# A designed antibody on a bacterial sensor protein: a study in successive replacements

The target was a putative two-component system sensor protein from Flavobacterium frigoris, possibly only one domain of it. Such proteins help bacteria sense and respond to their surroundings. The binder was an antibody Fv, a paired heavy-chain and light-chain variable domain. Every structure and every binding effect described here was computed from predicted structures; none was measured. Residues are numbered sequentially along each chain.

Target sequence: MRYILYETDNKTVFLGKEINYIKNYIELQKLRLNNIENIFINIHGETRNKYMEPLLLISFIENAFKYGTDYKGVAYVKIKITITDAILDF

Starting design: VH: QVQLVQSGAEVRKPGASVTVSCKTSGYDFTDGLMVWVRQAPGQGLEWMGVINLDVGDTYFAQKFKGRVTLTRDTSTSTVFMELSSLRSDDTAIYYCARLSFYYDSSIGPSGNAFWGQGTLVTVSS VL: DIVMTQSPLSLPVTPGEAASISCRSSQSLLDSDGNNILDWYLQKPGQSPQLLIYLASNRYTGVPHRFSGSGSGTEFTLKISRVEAEDVGVYYCMQLRSGITFGQGTKVEIK

Here is the predicted structure of the unmutated complex.
């Protein structure tokens, strides 16, 4: 999925804050799970002076864990986030 | 500049509760997780639990589940750890520490790079 | 839970000598990206723990180059190439692969 990043807008939040929220969410989920062997997380790129719709990215991440975790607590989740000058690819 | 400043030493009787506070400064309060670790006299480090400072989610070591509560007040950049039903073997120094994560080596350090000064809690009759 | 076992538990050293501390985990600490989720801490007498090494081999900012970490999977080593008086304290390994657990600690002291 691709999202066009904004330089600033009333309706957006700093991308660095959204990425940090996601990092904290993912790591707390890994502490709760019994088997994390199949969780692959790659976040790459610069967040400085980039903005996006609030809570958009985290909702995709939450769904990845919700639907990627089986009834035994084994997670099959692959998340790759690439940040370029004008595009967030996730 | 990042500082974690904990509340002062406490003395309690068995069966009571204690709350230790950890005030942060020099960094965005919601950036990272906060872990609580204790150290009984002459003993090693023991993890108690973790809180996500953005949303307030928690996860606890099994040994402390049901006795530890972690809360935060974002307006004062402060985390609170409450330990209930105290026993004499809860006598320890309690530490808060900021936990960071690695997804790219250029993003910053991982692990618990910033620790509070520790708070001695003594449980005695 | 992943059990972390350190050896030795006590390590008297002469200043200027090398020191080596071993840490073994009951399960692999390798994550899906090939990182070993293992950190090393030093707790100097009367102080809070301080981070030395993260992800098995990376020195934290400001840590002297005489400290190095190595290892993978279940076996890890912290080396101090030339021990100085300021290196006295208790060294802990910690895993963050599944929950959080510490090794028992290795007390390094000048003999």
């Amino acid at each position: 999925m691709r999202y066009i990043l904004y330089e600033t807008d009333n309706k957006t939040v700093f991308l660095g804050k959204e990425i940090n929220y996601i990092k904290n969410y993912i790591e707390l989920q890994k502490l709760r799970l019994n088997n994390i062997e199949n969780i692959f997380i790659n976040i790459h790129g610069e967040t400085r002076n980039k903005y996006m719709e609030p809570l958009l990215l985290i909702s995709f991440i939450e769904n990845a864990f919700k639907y990627g975790t089986d009834y035994k607590g084994v997670a099959y989740v692959k998340i790759k986030i690439t940040i370029t000058d004008a595009i967030l690819d996730f | 500049q990042v500082q974690l400043v904990q509340s002062g030493a406490e003395v309690r009787k068995p069966g009571a509760s204690v709350t230790v506070s950890c005030k942060t400064s020099g960094y965005d309060f919601t950036d990272g997780l906060m872990v609580w670790v204790r150290q009984a006299p002459g003993q090693g480090l023991e993890w108690m639990g973790v809180i996500n400072l953005d949303v307030g989610d928690t996860y606890f070591a099994q040994k402390f589940k049901g006795r530890v509560t972690l809360t935060r007040d974002t307006s004062t950049s402060t985390v609170f750890m409450e330990l209930s039903s105290l026993r004499s073997d809860d006598t320890a120094i309690y530490y808060c520490a900021r936990l960071s994560f690695y997804y790219d080596s250029s993003i910053g350090p991982s692990g618990n790079a910033f620790w509070g000064q520790g708070t001695l809690v003594t449980v005695s009759s | 839970d992943i059990v972390m076992t350190q050896s030795p538990l006590s390590l008297p050293v002469t200043p200027g000598e090398a020191a080596s501390i071993s840490c073994r985990s009951s399960q692999s600490l390798l994550d899906s990206d090939g990182n070993n989720i293992l950190d090393w801490y030093l707790q100097k007498p009367g102080q809070s723990p301080q981070l030395l090494i993260y992800l098995a081999s990376n020195r934290y900012t400001g840590v002297p180059h005489r400290f190095s970490g190595s290892g993978s999977g279940t076996e890890f080593t912290l080396k101090i190439s030339r021990v100085e008086a300021e290196d006295v304290g208790v060294y802990y390994c910690m895993q963050l692969r599944s929950g959080i657990t510490f090794g028992q600690g290795t007390k390094v002291e000048i003999k």

The starting design sat across a helical stretch of the target (Lys17 to Arg32), the loop after it (Leu33 to Glu37) and the strand beyond (Ile39 to His44). The first two heavy-chain loops lay along the helix. Asp28 formed a salt bridge with the target's Lys17, the backbones of Thr30 and Gly32 hydrogen-bonded to Asn20 and Asn24, and Val55 rested on Tyr21. In the third heavy-chain loop, Tyr103 nestled among Lys23, Glu27, Ile41 and Ile43. The light chain covered the loop and strand, with Ser32 near Ile39 and Phe40, and Arg97 beside Ile36 and Glu37. Each variant below was built on the current lead, which at first was this design.

1. The first variant joined two heavy-chain replacements, Y59F + Y103N. The way I see it, the pair was a predicted non-event for binding, and the starting design remained the current lead. Phe59 kept the contact Tyr59 had made with the target's Leu31 and Arg32. Asn103 only grazed Lys23, Glu27, Lys30 and Ile41, where Tyr103 had been well buried and hydrogen-bonded to Glu27. Backbone hydrogen bonds from Thr30 and Gly32 and the light-chain Arg97 salt bridge also disappeared. These losses do not explain an unchanged prediction.

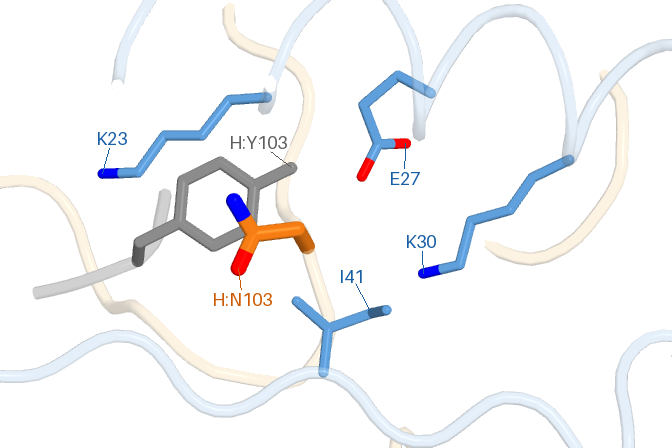
Close-up of heavy-chain Y103N, the old binder laid onto the new pose, with the old side chain gray, the new one orange and the target's Lys23, Glu27, Lys30 and Ile41 blue. In every panel, a dashed line is a polar contact in that particular model; the discussion ignores those that don't recur across predictions.

2. The next variant carried light-chain R97Y, in the third loop. Seemingly, its predicted affinity for the target was higher than that of the running best, and it became the current lead. Arg97 had leaned on the target's Ile36 and paired with the charge of Glu37. Tyr97 gave up that salt bridge, but touched Asn35 and Ile36, and its side chain hydrogen-bonded to Asn35 and to the backbone of Ile36 and Glu37. A likely reason is that an uncharged polar side chain suited this loop better than a charged one.

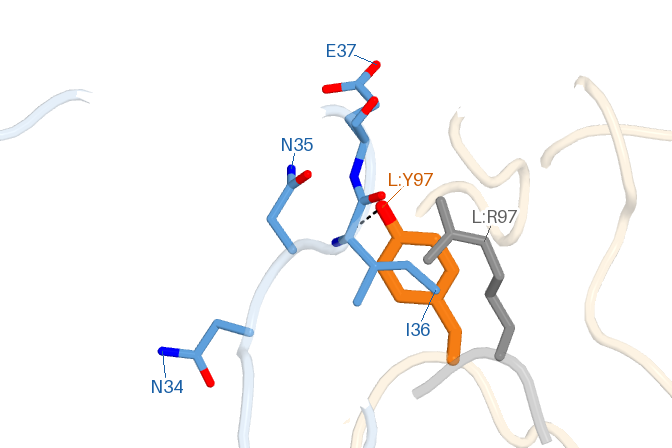
Close-up of light-chain R97Y with the target's Asn34, Asn35, Ile36 and Glu37.

3. Heavy-chain V55N, in the second loop, followed. For the binder in complex with the target, this was predicted to be an affinity-enhancing change, and it was carried forward as the current lead. Val55 had made only a greasy contact with the target's Tyr21; Asn55 kept that contact and added a hydrogen bond. Nearby, Val50 and Asp57 now met Leu28, and Asp57 formed a salt bridge with Arg32. The gain probably owed something to Asn offering polar groups that Val lacks.

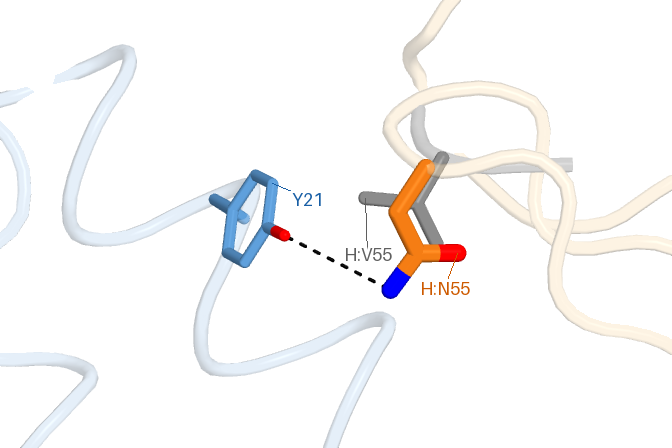
Close-up of heavy-chain V55N with the target's Tyr21.

4. Heavy-chain N52D was then combined with light-chain I100A. The way I see it, the pair was a large predicted loss for binding, and the current lead stood. Asp52 kept the same light contact with the target's Asn24, Tyr25 and Leu28 that Asn52 had made, while Ala100 lost a slight touch on Leu31. The whole pose shifted, and the backbone hydrogen bonds from heavy-chain Thr30 and Gly32 to Asn20 and Asn24 were gone. Their loss may account for much of the drop, though neither replacement can be blamed alone.

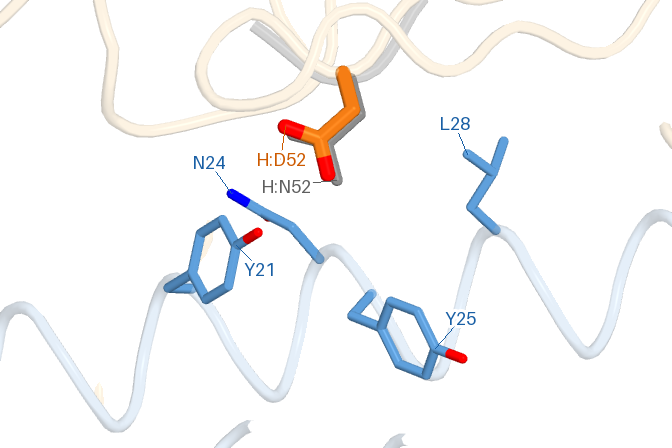
Close-up of heavy-chain N52D with the target's Tyr21, Asn24, Tyr25 and Leu28.

5. Light-chain G99T was tried by itself. Seemingly, its predicted affinity for the target was lower than that of the running best, so the current lead was kept. Gly99 had joined backbone to backbone with the target's Leu31; Thr99 merely brushed that residue. A hydrogen bond from Thr30 to Asn20, one from Tyr97 to the backbone of Ile36, and the contact between Val50 and Leu28 were also lost. The added bulk of Thr probably hindered the close approach that Gly allowed.

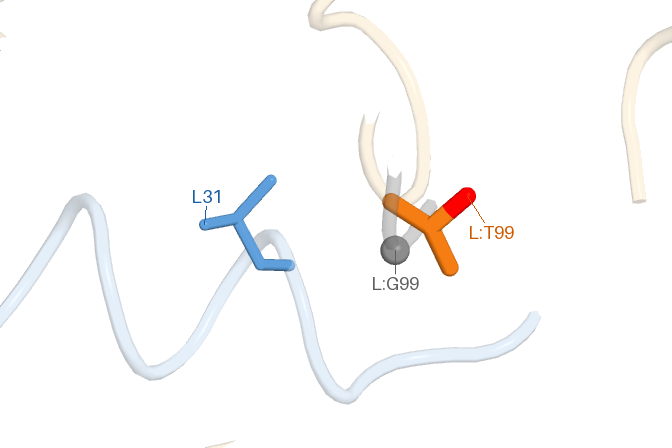
Close-up of light-chain G99T with the target's Leu31.

6. Heavy-chain L33P was paired with light-chain S32D. For the binder in complex with the target, the pair was predicted to be a strongly affinity-reducing change, and the current lead was unchanged. Leu33 had rested against the target's Asn24, Glu27 and Leu28. Ser32 had touched Glu37 and Phe40, and its side chain had hydrogen-bonded to the backbone of Ile39. The variant's placement could not be predicted reliably, so its new contacts are unknown. One plausible cause is repulsion between Asp32 and the like-charged Glu37, but the effects of the two replacements were not separated.

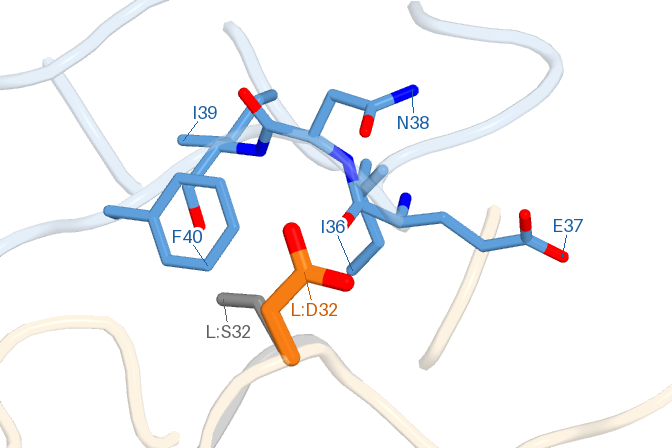
Close-up of light-chain S32D, the variant laid onto the earlier design's pose, with the target's Ile36, Glu37, Asn38, Ile39 and Phe40.

7. Two heavy-chain replacements, N52F + Y103W, came next. The way I see it, they were together a large predicted loss for binding, and the current lead stayed in place. Asn52 had lightly touched the target's Asn24, Tyr25 and Leu28, while Tyr103 had filled a site formed by Lys23, Glu27, Ile41 and Ile43 and hydrogen-bonded to Glu27. No trustworthy placement emerged for the variant. Both new side chains were larger than the old ones and may not have fitted, but which mattered more is open.

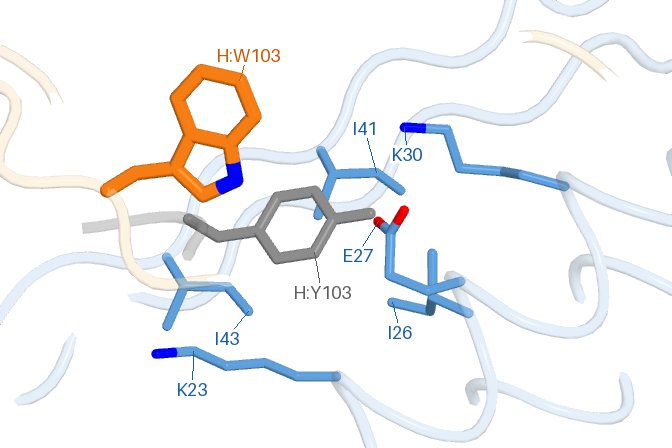
Close-up of heavy-chain Y103W, the variant laid onto the earlier design's pose, with the target's Lys23, Ile26, Glu27, Lys30, Ile41 and Ile43.

8. Light-chain Y97N revisited a position already changed. Seemingly, its predicted affinity for the target was the same as that of the running best, and the current lead was retained. Asn97 still touched the target's Ile36, but lost the contact with Asn35 and the hydrogen bonds to the backbone of Ile36 and Glu37. Heavy-chain Tyr103 also lost its contact with Glu27. The contacts alone would suggest a weaker variant; perhaps being polar and uncharged mattered more here than being aromatic.

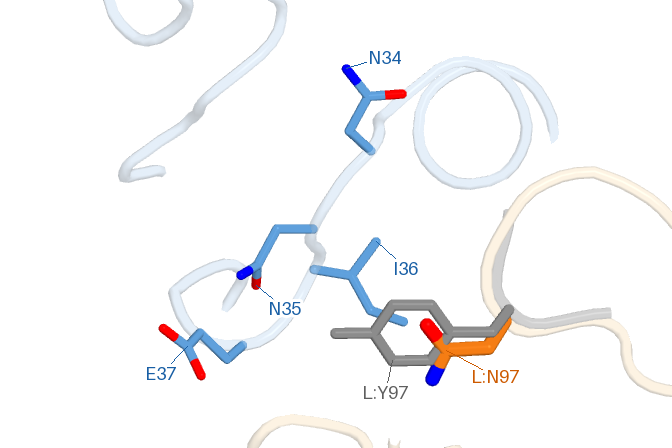
Close-up of light-chain Y97N with the target's Asn34, Asn35, Ile36 and Glu37.

9. Heavy-chain V50P + Y59E altered two positions in the second loop. For the binder in complex with the target, the pair was predicted to be an affinity-reducing change, and the current lead was not replaced. Pro50 touched the target's Leu28 and Leu31, and Glu59 kept its place on Leu31 and Arg32 while adding a salt bridge with Arg32. Elsewhere, Asn55 lost its contact with Tyr21, and light-chain Ser32 and Tyr97 lost hydrogen bonds to the backbone of Ile39 and Ile36. Those losses possibly outweighed the added charge pairing.

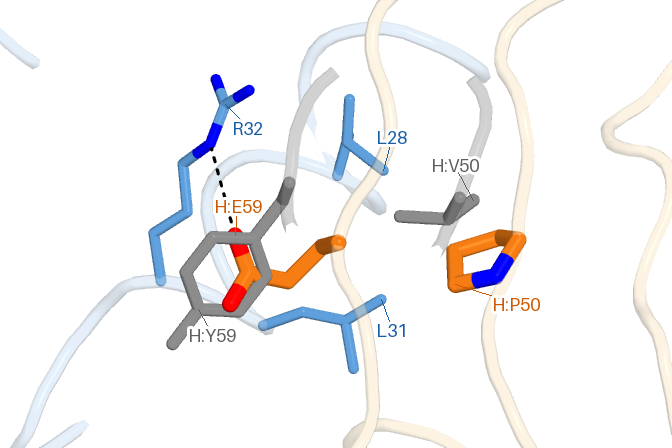
Close-up of heavy-chain Y59E and V50P with the target's Leu28, Leu31 and Arg32.

10. Heavy-chain V50G + F101H was the following pair. The way I see it, it was a large predicted loss for binding, and the current lead held. Val50 had rested on the target's Leu28, and Phe101 on Glu27. The variant gave no dependable placement from which to read new contacts. Gly50 has no side chain to cover Leu28, which may have contributed, but the pair does not show how the loss was shared.

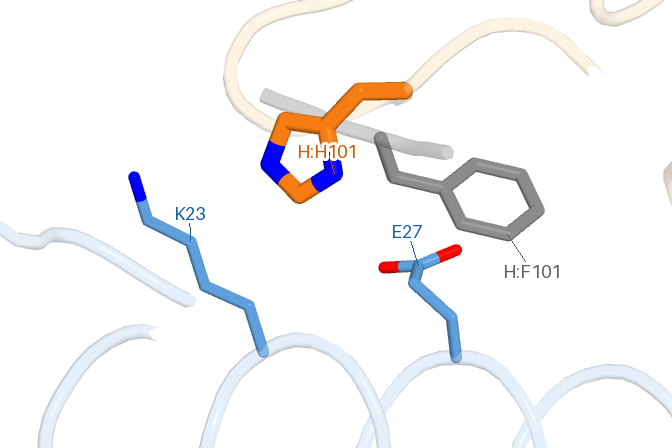
Close-up of heavy-chain F101H, the variant laid onto the earlier design's pose, with the target's Lys23 and Glu27.

11. Heavy-chain N55W + D57F placed two aromatic residues in the second loop. Seemingly, the variant's predicted affinity for the target was far lower than that of the running best, and the current lead remained. Asn55 had contacted and hydrogen-bonded to the target's Tyr21; Asp57 had met Leu28 and formed a salt bridge with Arg32. The variant's own placement was too uncertain to interpret. Phe57 could not have preserved the charge pairing, a likely part of the loss, although Trp55 may have shared in it.

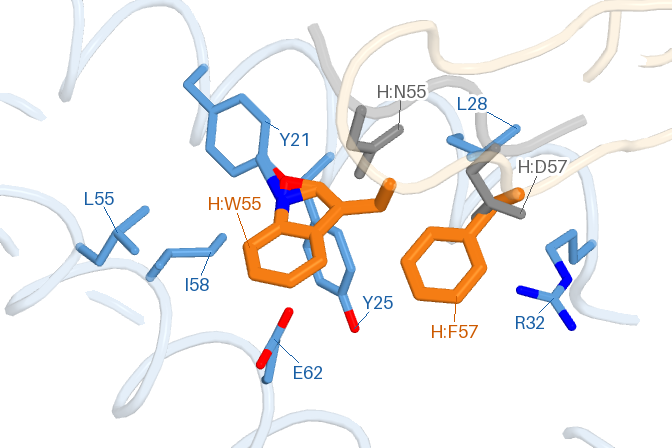
Close-up of heavy-chain D57F and N55W with the target's Tyr21, Tyr25, Leu28, Arg32, Leu55, Ile58 and Glu62.

12. Heavy-chain F101R was tested alone. For the binder in complex with the target, it was predicted to be an affinity-neutral change, and the current lead was kept. Phe101 had rested on the target's Glu27; Arg101 held no steady contact, and neighbouring Tyr103 let go of Lys23. The result suggests that the Phe101 contact had contributed little.

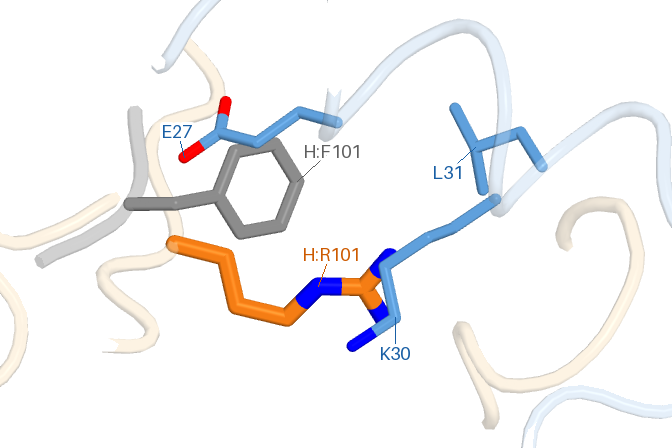
Close-up of heavy-chain F101R with the target's Glu27, Lys30 and Leu31.

13. Heavy-chain Y59L was joined with light-chain S32G. The way I see it, the pair was a predicted gain for binding, and it became the current lead. Leu59 covered the target's Leu31 and Arg32 just as Tyr59 had. Ser32 had used its side chain to reach the backbone of Ile39; Gly32 instead formed backbone-to-backbone hydrogen bonds with Ile36, Glu37 and Ile39. Light-chain Asp33 now touched Phe40 and hydrogen-bonded to the backbone of Ile41, and Tyr97 hydrogen-bonded to Asn35. Contacts from Val50 to Leu28 and from Asn55 to Tyr21 were lost. The small size of Gly may have allowed the closer approach, but the pair leaves the credit undivided.

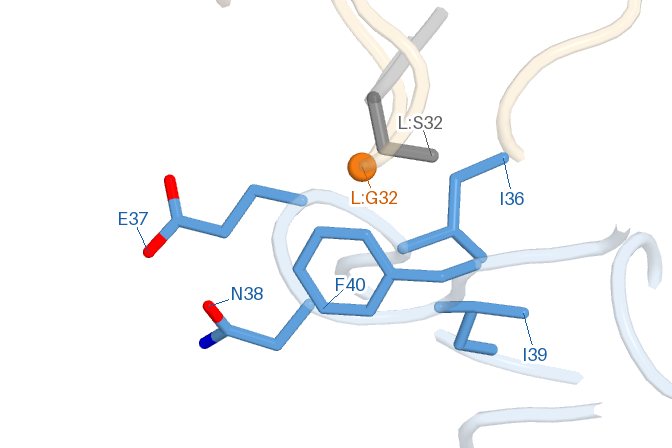
Close-up of light-chain S32G with the target's Ile36, Glu37, Asn38, Ile39 and Phe40.

14. Heavy-chain I107D lay in the third loop. Seemingly, its predicted affinity for the target was the same as that of the running best, and the current lead stayed. Neither Ile107 nor Asp107 held a steady contact with the target, which fits the result. Tyr103 did lose its contact with the target's Ile43, without a visible predicted cost.

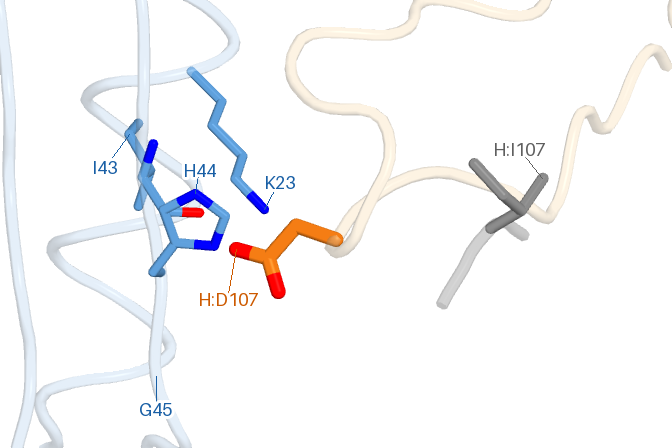
Close-up of heavy-chain I107D, the old binder laid onto the new pose, with the target's Lys23, Ile43, His44 and Gly45.

15. Heavy-chain N52L was combined with light-chain S98T. For the binder in complex with the target, the pair was predicted to be an affinity-reducing change, and the current lead was left as it was. Leu52 made firmer contact with the target's Asn24 and Leu28 than Asn52 had. Ser98 had hydrogen-bonded through its side chain to the backbone of Leu33 and rested on Asn34; Thr98 only skimmed Lys30, Leu31, Leu33 and Asn34. Asp31 and Asn55 gained hydrogen bonds to Asn24 and Tyr21, but Thr30 and Gly32 lost their backbone bonds to Asn24, and Leu33 moved off that residue. The lost hydrogen bonds may have outweighed the new contacts; the two replacements cannot be told apart.

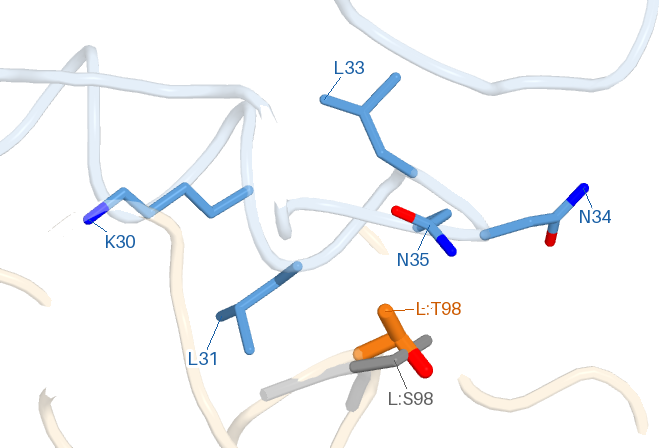
Close-up of light-chain S98T with the target's Lys30, Leu31, Leu33, Asn34 and Asn35.

16. Heavy-chain S106G was another change in the third loop. The way I see it, it was a predicted non-event for binding, and the current lead was retained. Neither Ser106 nor Gly106 held a steady contact with the target, so little effect would be expected.

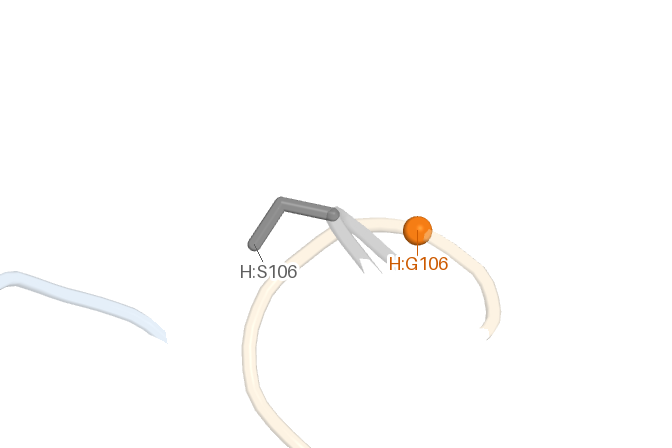
Close-up of heavy-chain S106G, where no target residue lies close enough to be drawn.

17. Heavy-chain D57E lengthened an acidic side chain in the second loop. Seemingly, its predicted affinity for the target was the same as that of the running best, and the current lead did not change. Glu57 kept the contact with the target's Leu28 and the salt bridge with Arg32, and added a hydrogen bond to Gln29. Asp28 lost its salt bridge with Lys17, and Thr58 its backbone hydrogen bond to Arg32. Preserving the negative charge probably helped to hold the prediction level.

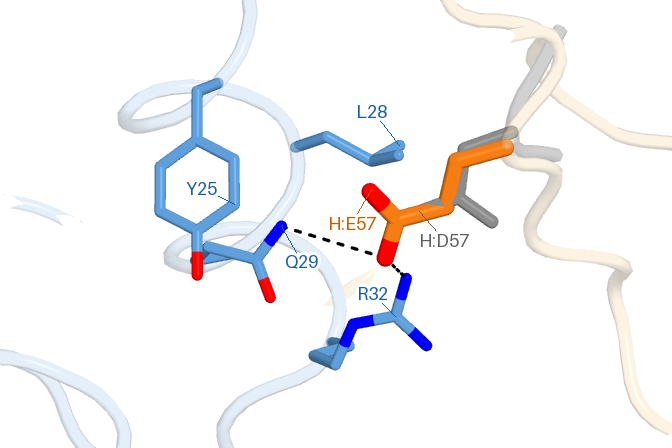
Close-up of heavy-chain D57E with the target's Tyr25, Leu28, Gln29 and Arg32.

The best design overall was therefore the variant with heavy-chain V55N + Y59L and light-chain S32G + R97Y. Its predicted binding was far better than that of the starting design, with moderate confidence in the modelled interface.

Final design: VH: QVQLVQSGAEVRKPGASVTVSCKTSGYDFTDGLMVWVRQAPGQGLEWMGVINLDNGDTLFAQKFKGRVTLTRDTSTSTVFMELSSLRSDDTAIYYCARLSFYYDSSIGPSGNAFWGQGTLVTVSS VL: DIVMTQSPLSLPVTPGEAASISCRSSQSLLDGDGNNILDWYLQKPGQSPQLLIYLASNRYTGVPHRFSGSGSGTEFTLKISRVEAEDVGVYYCMQLYSGITFGQGTKVEIK

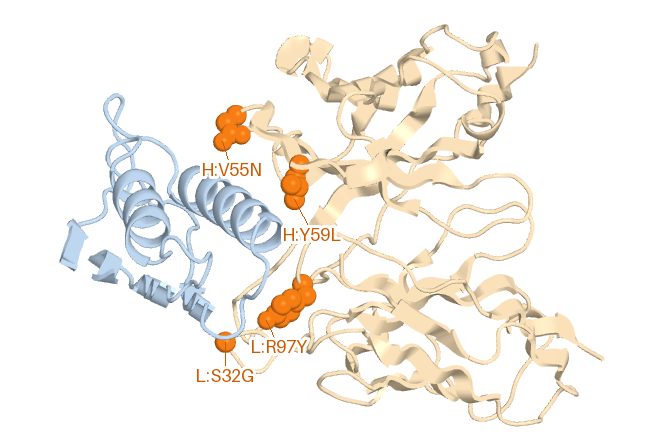
The whole final complex, with the target pale blue, the binder pale orange and the side chains that differ from the start shown as orange spheres.

What this target wants from a binder, as far as the predictions go, is a heavy chain along the helix and a light chain that follows the loop and strand closely. On the heavy chain, they favor an acidic residue at 57, facing Arg32: Glu served as well as Asp, while Phe failed in company with Trp55. At 55, Asn was favored over Val, although its contact with Tyr21 was not retained in the final model. Position 59 accepted Phe or Leu over Leu31 and Arg32 in paired variants, whereas Glu appeared in a weaker pair. Asn52 is best left alone, since Asp, Phe and Leu all came with losses, each alongside another change. Val50 also merits caution, as Pro and Gly both appeared in losing pairs.

On the light chain, the predictions favor an uncharged polar residue at 97, Tyr or Asn rather than Arg, and Gly at 99, where Thr alone was costly. Gly at 32 belonged to a winning pair and Asp to a losing one, so a small, uncharged residue looks the safer choice there. Ser98 is worth keeping, with the doubt that Thr98 was tested only beside Leu52. Heavy-chain positions 101, 106 and 107 tolerated the single replacements tried and offer little leverage. Tyr103 makes many contacts, yet its exchange for Asn, together with Y59F, was neutral, so a rich set of contacts should not be mistaken for proof of importance.